# Fitting a nanobody to a bacterial DUF5615 domain

How do you hold on to a surface that mixes exposed charges, polar groups and hydrocarbon? Covering hydrocarbon is usually favorable, but covering a charge strips away water that a partner must replace. That is the problem posed by this bacterial DUF5615 domain-containing protein, and our binder is a nanobody. Every structure and every effect on binding here is computed, not measured.

The target: MKFLIDECLHTSLVAVAQDHGHDCFHINWLGLSGETDWDLMPRIVAEDFTFVTNNARDFRKLYAKEALHAGLVIIVPQVLPALQRELFLATLDELANRNDLVNEVIEMTIEDGEAILTRYALPE

The starting nanobody: QVQLQESGGGLVQAGGSLRLSCAASGSLYGVLQEGWYRQAPGKQRELVAAIKKYGVKQYANSVKGRFTISRDNAANTVYLQMNSLKPEDTAVYYCNVELLRSNGGKYDYWGQGTQVTVSS

Folding the sequences together gives this model.
Amino acid sequence: MKFLIDECLHTSLVAVAQDHGHDCFHINWLGLSGETDWDLMPRIVAEDFTFVTNNARDFRKLYAKEALHAGLVIIVPQVLPALQRELFLATLDELANRNDLVNEVIEMTIEDGEAILTRYALPE
Amino acid sequence: QVQLQESGGGLVQAGGSLRLSCAASGSLYGVLQEGWYRQAPGKQRELVAAIKKYGVKQYANSVKGRFTISRDNAANTVYLQMNSLKPEDTAVYYCNVELLRSNGGKYDYWGQGTQVTVSS
Repeated sequence: MKFLIDECLHTSLVAVAQDHGHDCFHINWLGLSGETDWDLMPRIVAEDFTFVTNNARDFRKLYAKEALHAGLVIIVPQVLPALQRELFLATLDELANRNDLVNEVIEMTIEDGEAILTRYALPE
Repeated sequence: QVQLQESGGGLVQAGGSLRLSCAASGSLYGVLQEGWYRQAPGKQRELVAAIKKYGVKQYANSVKGRFTISRDNAANTVYLQMNSLKPEDTAVYYCNVELLRSNGGKYDYWGQGTQVTVSS
């Protein structure tokens, strides 16, 4: 798969994806830092990126309007890079079992100290 | 090599609770996933809840916040606590264990199923 990592997530997620056989880029490395979400969205869709963000509110709204996309990954905000890597690894493990995230979202959250994976269609 | 015995199904009124149990026996090394699927008449079997590698839990979006999966390691039993039950939860519930063996083979084991019926 081909991942694009949002600017608010640590660049070390790129190596995690690459170590598992995926292409991966960070927004900072493409010179896209500071782009508005709606300006970024056409590039994400056109290049078939699977987008990885901690901004659930804005990107759920944007992805709800996309008829066809390569998937969205949402990682719980305000966690240190070590935990970001762990949650992203859990996401990659789920994708290894089911290789297609077309028109789907994976959300990784923490509830009572436990990692919770939720996978659902968007648009519904 | 692995045998799964479900219990705890039955008839319950909407808003009620049930607890399903899955007692496992046999060769339980290499567990990738253990949990619960359900199948309603005319529908495909769907994942309800699972405990995955490293303790990650997964829930179907339709049950999140109402159902809780847990494991008692001493009893070698997986539980599904089902609260705030709705008529759309009516289905046959199946216990499942997925194993990865040293030969690289993935194996699924299934219980016989237990009926859950939620009346309005």

Numbering runs sequentially along each chain, with no antibody scheme. Initially, the binder's CDR2 loop lies along a target strand around Ala115 to Leu117, while CDR3 reaches the helix bearing Asn97. All mutations are in the binder.

## 1. Glu98Leu

Carrying Glu98Leu, the binder forms a predicted interaction far stronger than the starting design's. This CDR3 glutamate has no steady partner, whereas leucine nestles against the target's Asn97 and Arg98, probably covering the hydrocarbon parts of their side chains. The binder's Leu32 also settles against Asn97, and its Tyr59 gains a backbone hydrogen bond to Leu117, although its Lys64 lets go of Thr118. This becomes the running best.

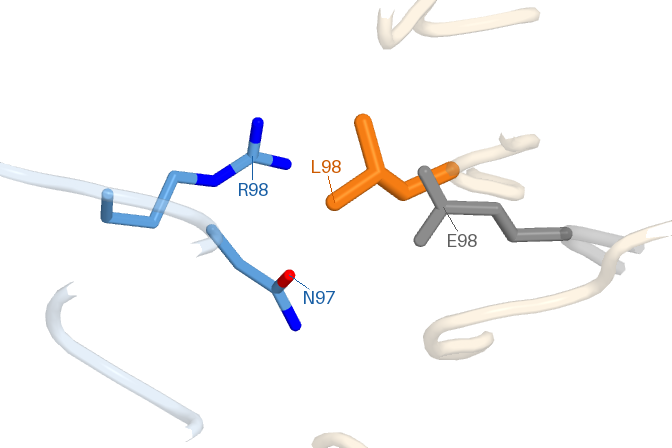
Glu98Leu beside target Asn97 and Arg98, with the old side chain gray, the new one orange and target residues blue. In every panel, a dashed line is a polar contact in that particular model; the discussion ignores those that don't recur across predictions.

## 2. Val56Met

On this prediction, Val56Met would make binding much weaker. The CDR2 valine fits against the target's Ala90 and Ala115; with methionine, no reliable complex emerges. The spot may need a compact hydrophobic group, so valine stays.

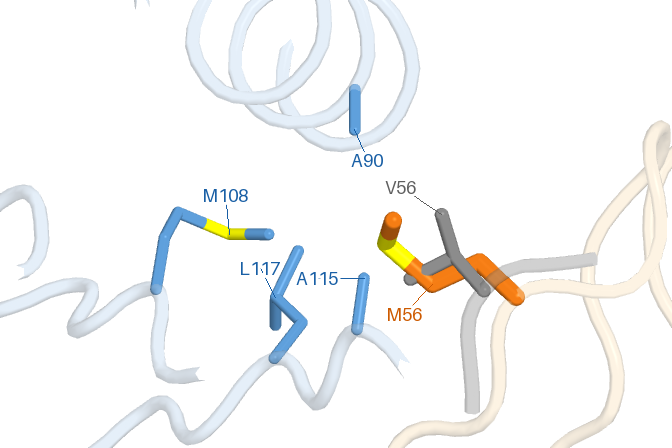
Val56Met with target Ala90, Met108, Ala115 and Leu117.

## 3. Lys52Asp

Here's the takeaway for Lys52Asp: predicted binding deteriorates sharply. The CDR2 lysine forms a salt bridge with the target's Glu94 and touches Leu117. With aspartate, the binder cannot be placed confidently, plausibly because attraction has become repulsion. We keep lysine.

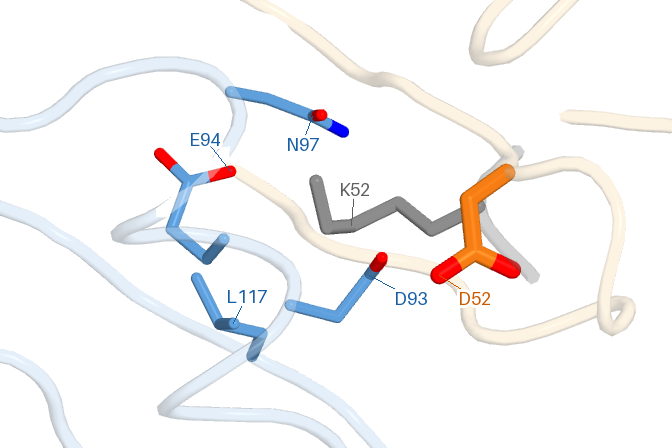
Lys52Asp laid onto the earlier pose, with target Asp93, Glu94, Asn97 and Leu117.

## 4. Tyr54Ser

With Tyr54Ser, the modelled interaction is stronger than that of the running best. Neither side chain at this CDR2 position holds a steady contact, and the binder's Lys52 and Lys57 actually lose some packing. The contacts don't explain the gain, but serine is carried forward.

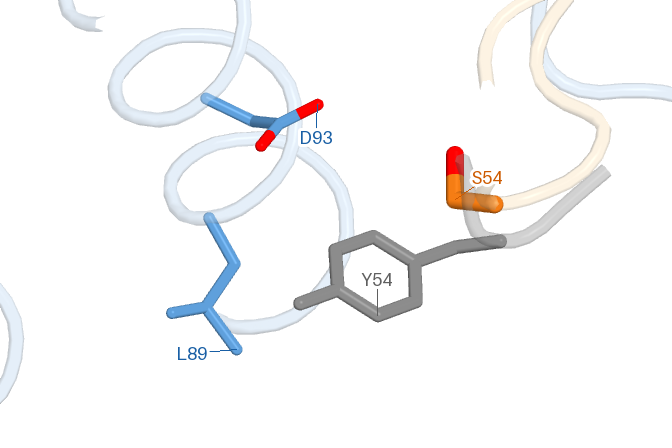
Tyr54Ser with target Leu89 and Asp93.

## 5. Glu34Met

Glu34Met is expected to make little difference to binding. Neither residue at this CDR1 position engages the target steadily. The binder's Lys106 loses a hydrogen bond to the target's Asn97, at no evident net cost. The running best is unchanged.

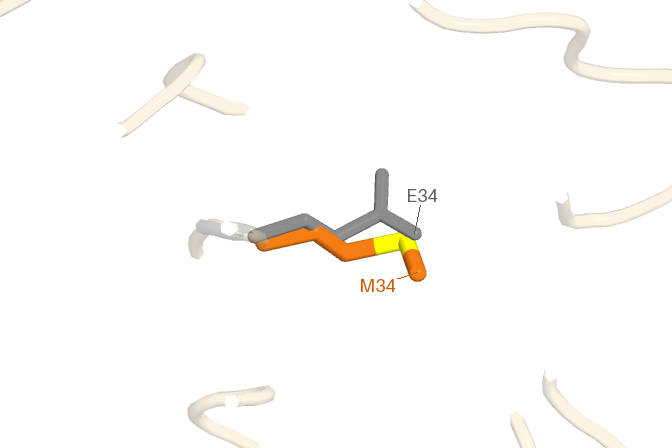
Glu34Met, with no target residue close enough to draw.

## 6. Asp108Glu

The takeaway for Asp108Glu is that computed binding falls steeply. In CDR3, aspartate forms a salt bridge with the target's Arg98; glutamate only grazes it. The binder's Leu98 also slips off Arg98, and its Leu32 and Lys106 lose contacts with Asn97. The charge is the same, so geometry appears to matter. Aspartate stays.

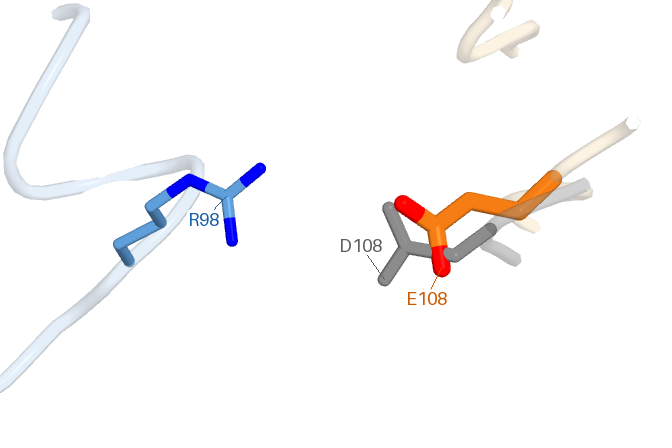
Asp108Glu with target Arg98.

## 7. Val56Glu, Leu98Phe and Asp108Pro

Carrying Val56Glu, Leu98Phe and Asp108Pro, the binder is predicted to interact far more weakly, with no dependable pose. The mutant puts a charge where valine meets the target's Ala115, enlarges the group against Asn97 and Arg98, and removes Arg98's salt-bridge partner. We can't apportion the blame, and none is kept.

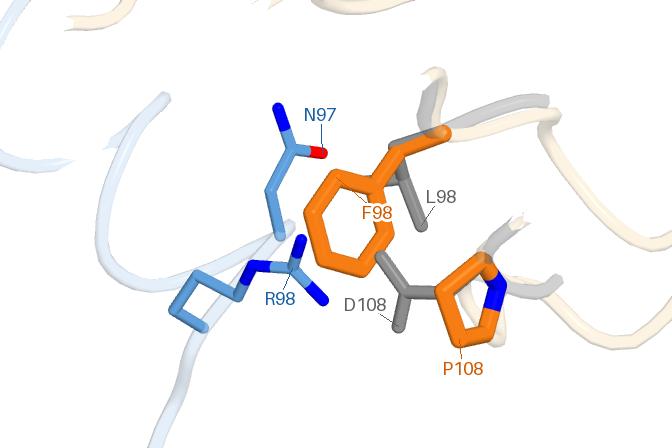
Leu98Phe and Asp108Pro laid onto the earlier pose, with target Asn97 and Arg98.

## 8. Leu98Arg

On this prediction, Leu98Arg would weaken binding greatly. Arginine still touches the target's Asn97 and even hydrogen-bonds to it. But contact with the target's Arg98 goes, along with the salt bridge from the binder's Asp108 and the hold of Leu32 and Lys106 on Asn97. A positive charge probably sits poorly beside another, and leucine remains.

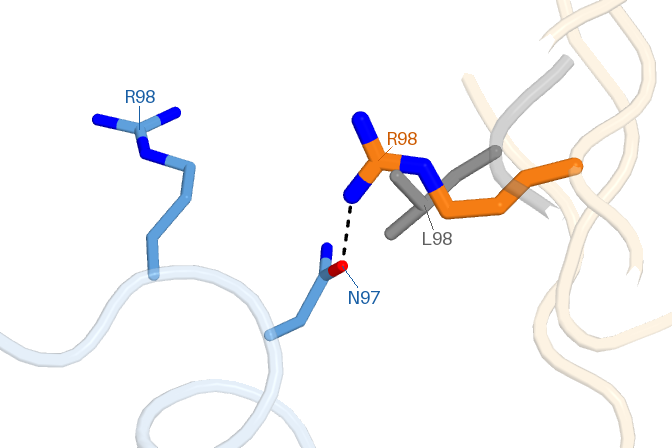
Leu98Arg with target Asn97 and Arg98.

## 9. Leu32Ile, Lys52Tyr and Leu98Phe

For Leu32Ile, Lys52Tyr and Leu98Phe together, modelled binding deteriorates badly. In CDR1, residue 32 shifts from the target's Asn97 to Asp93. Tyrosine lies against Asp93, Glu94 and Leu117, replacing the Glu94 salt bridge with a hydrogen bond. Phenylalanine meets Ala96 and Asn97 but leaves Arg98.

Contacts form elsewhere, yet the binder's Tyr37, Tyr59 and Lys106 lose hydrogen bonds to Arg98, Leu117 and Asn97, respectively. New contacts apparently fail to repay the old, though no single mutation can be blamed. The set is dropped.

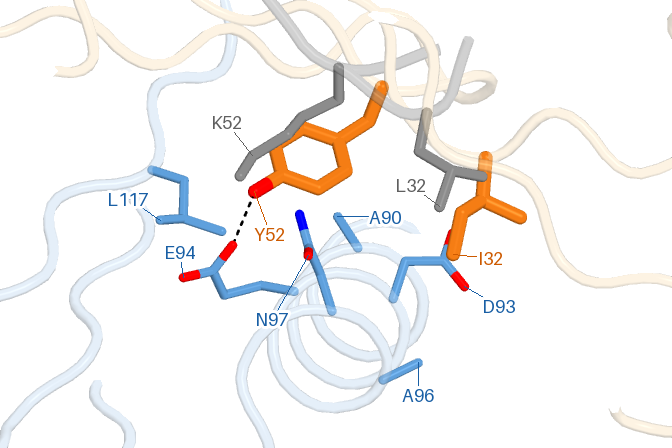
Lys52Tyr and Leu32Ile with target Ala90, Asp93, Glu94, Ala96, Asn97 and Leu117.

## 10. Gln58Tyr

With Gln58Tyr, the predicted interaction is much weaker than that of the running best. The CDR2 glutamine rests against the target's Leu117, while tyrosine yields no trustworthy arrangement. Perhaps the ring is too bulky beside the strand. Glutamine stays.

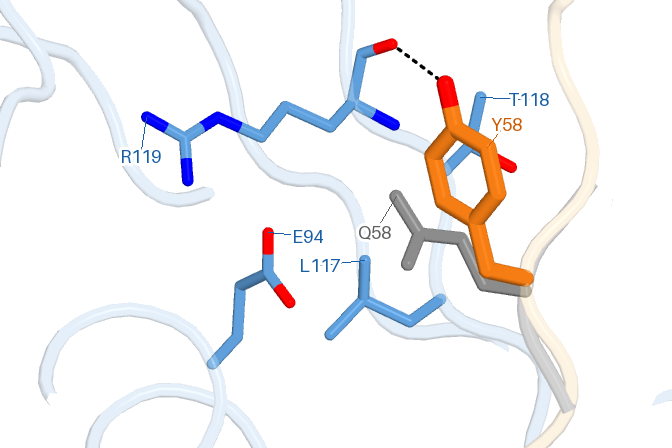
Gln58Tyr with target Glu94, Leu117, Thr118 and Arg119.

## 11. Tyr59Phe, Leu98Gln and Asp108Asn

Together, Tyr59Phe, Leu98Gln and Asp108Asn are expected to make binding far weaker. Phenylalanine preserves tyrosine's contact with the target's Ile116 and its backbone bond to Leu117. Glutamine, however, merely brushes Asn97, and asparagine loses the Arg98 salt bridge. The binder's Leu32 and Tyr37 lose contacts too. That points toward the CDR3 mutations without isolating either. We keep none.

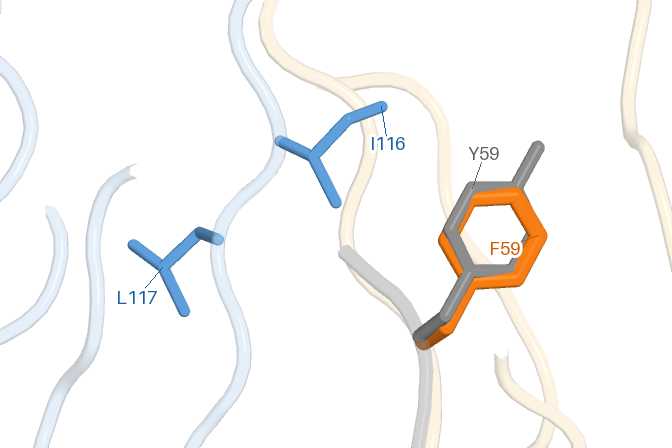
Tyr59Phe with target Ile116 and Leu117.

## 12. Leu98Asn

Here's the takeaway for Leu98Asn: computed binding drops a long way. Asparagine is near leucine's size but polar, and keeps no steady hold on the target's Asn97 or Arg98. The neighboring contacts of the binder's Leu32 and Asp108 go too, as does Lys106's bond to the Ala96 backbone. Leucine's hydrocarbon seems to support this whole cluster, and it stays.

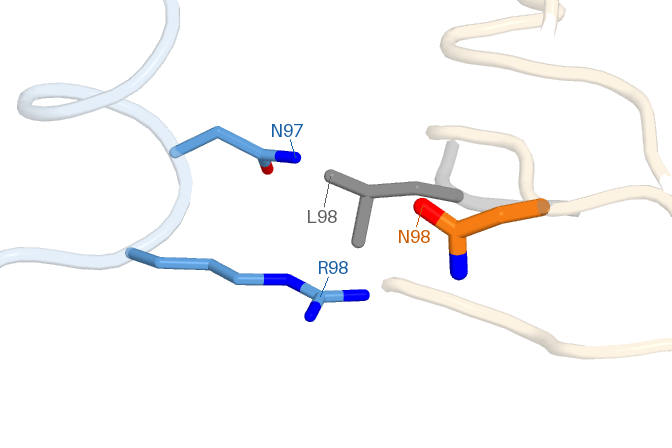
Leu98Asn with target Asn97 and Arg98.

## 13. Tyr59Ser

Carrying Tyr59Ser, the binder forms a far weaker predicted interaction, and its position becomes uncertain. Serine could still offer a backbone bond to the target's Leu117, but has no ring to cover Ile116. Since phenylalanine preserves both contacts, the ring likely matters more than the hydroxyl. Tyrosine is retained.

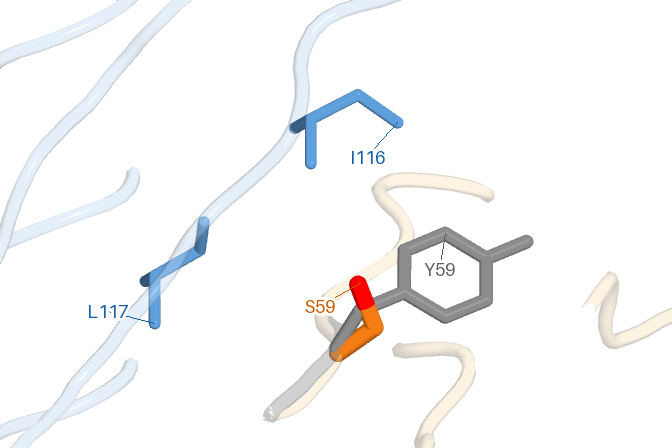
Tyr59Ser laid onto the earlier pose, with target Ile116 and Leu117.

## 14. Gln33Arg

On this prediction, Gln33Arg would make binding much weaker. The CDR1 glutamine only skims the target's Glu94, Asn97 and Arg98, yet arginine leaves no convincing complex. Crowding or repulsion from Arg98 may be responsible. Glutamine stays.

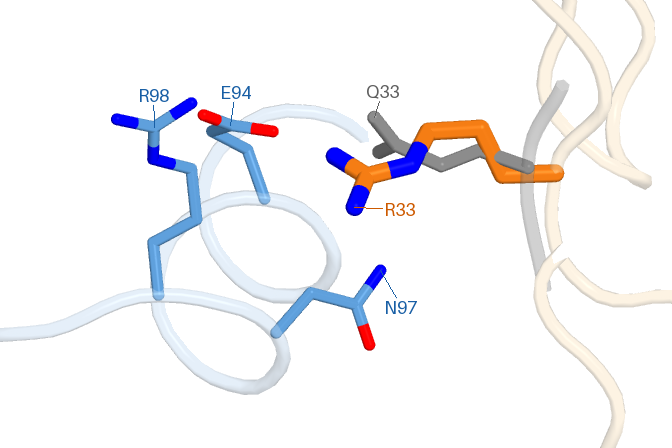
Gln33Arg with target Glu94, Asn97 and Arg98.

## 15. Glu34Met, Lys53Asp and Tyr107Glu

For Glu34Met, Lys53Asp and Tyr107Glu, the takeaway is that predicted binding improves. These positions, in CDR1, CDR2 and CDR3, make no steady target contact just before or after the change. The binder's Asn96 gains a hydrogen bond to the target's Arg98, suggesting an indirect effect. Glu34Met alone is about neutral, but we can't divide the credit within this combination. All three are carried forward.

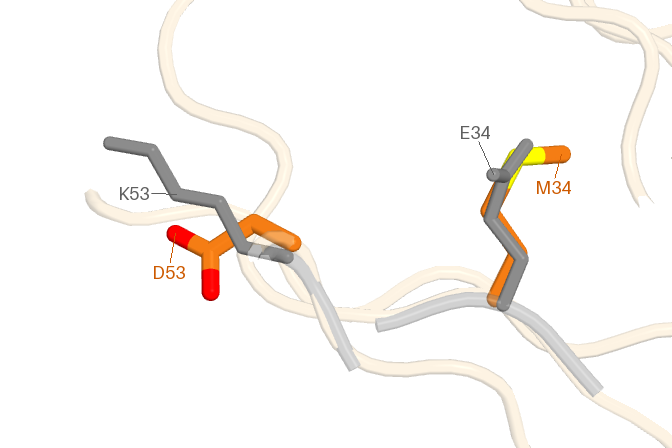
Lys53Asp and Glu34Met, with no target residue close enough to draw.

## 16. Lys106Met

With Lys106Met, the modelled interaction is weaker than that of the running best. The CDR3 lysine hydrogen-bonds to the target's Asn97 and the backbone of Ala96. Methionine touches both but forms neither bond, which probably explains the loss. Lysine stays.

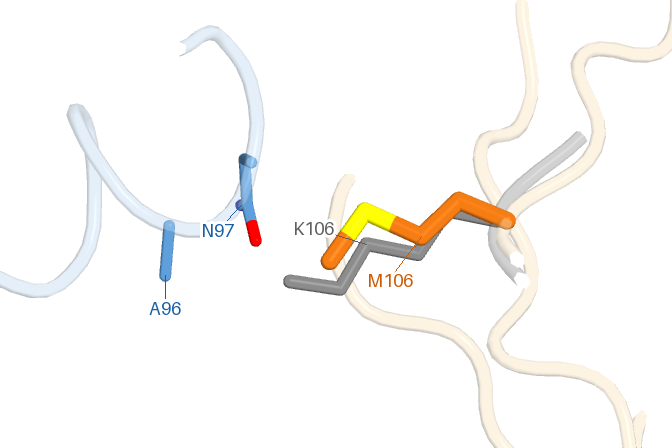
Lys106Met with target Ala96 and Asn97.

## What this target wants

The best design overall is mutant 15, combining Glu98Leu, Tyr54Ser, Glu34Met, Lys53Asp and Tyr107Glu. Its interface is confidently modelled, and its predicted binding is far better than at the start.

The final sequence: QVQLQESGGGLVQAGGSLRLSCAASGSLYGVLQMGWYRQAPGKQRELVAAIKDSGVKQYANSVKGRFTISRDNAANTVYLQMNSLKPEDTAVYYCNVLLLRSNGGKEDYWGQGTQVTVSS

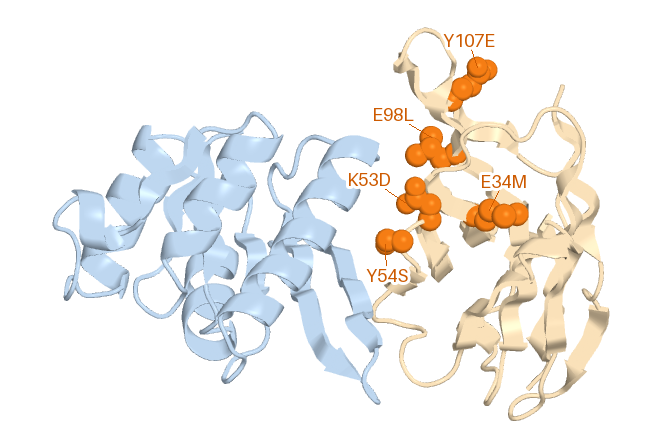
The final complex, target pale blue and binder pale orange, with side chains that differ from the start as orange spheres.

Along the target strand, the predictions favor backbone pairing with Leu117 through the binder's Lys57 and Tyr59. They favor compact, hydrophobic Val56 against Ala115, slender Gln58 against Leu117, and a ring at binder position 59 over Ile116. The binder's Lys52, Lys57 and Lys64 answer the target's Glu94, Glu114 and Glu111.

Around the target's Asn97 and Arg98, they favor leucine at binder position 98, flanked by Leu32 and a short acid, Asp108. Hydrogen bonds from the binder's Gln33, Tyr37, Asn96 and Lys106 complete the cluster.

In the binder, the predictions argue against polar or charged residues at 98, larger ones at 33, 56 or 58, a small one at 59, a longer acid at 108, a negative charge at 52, and losing the hydrogen-bond donor at 106.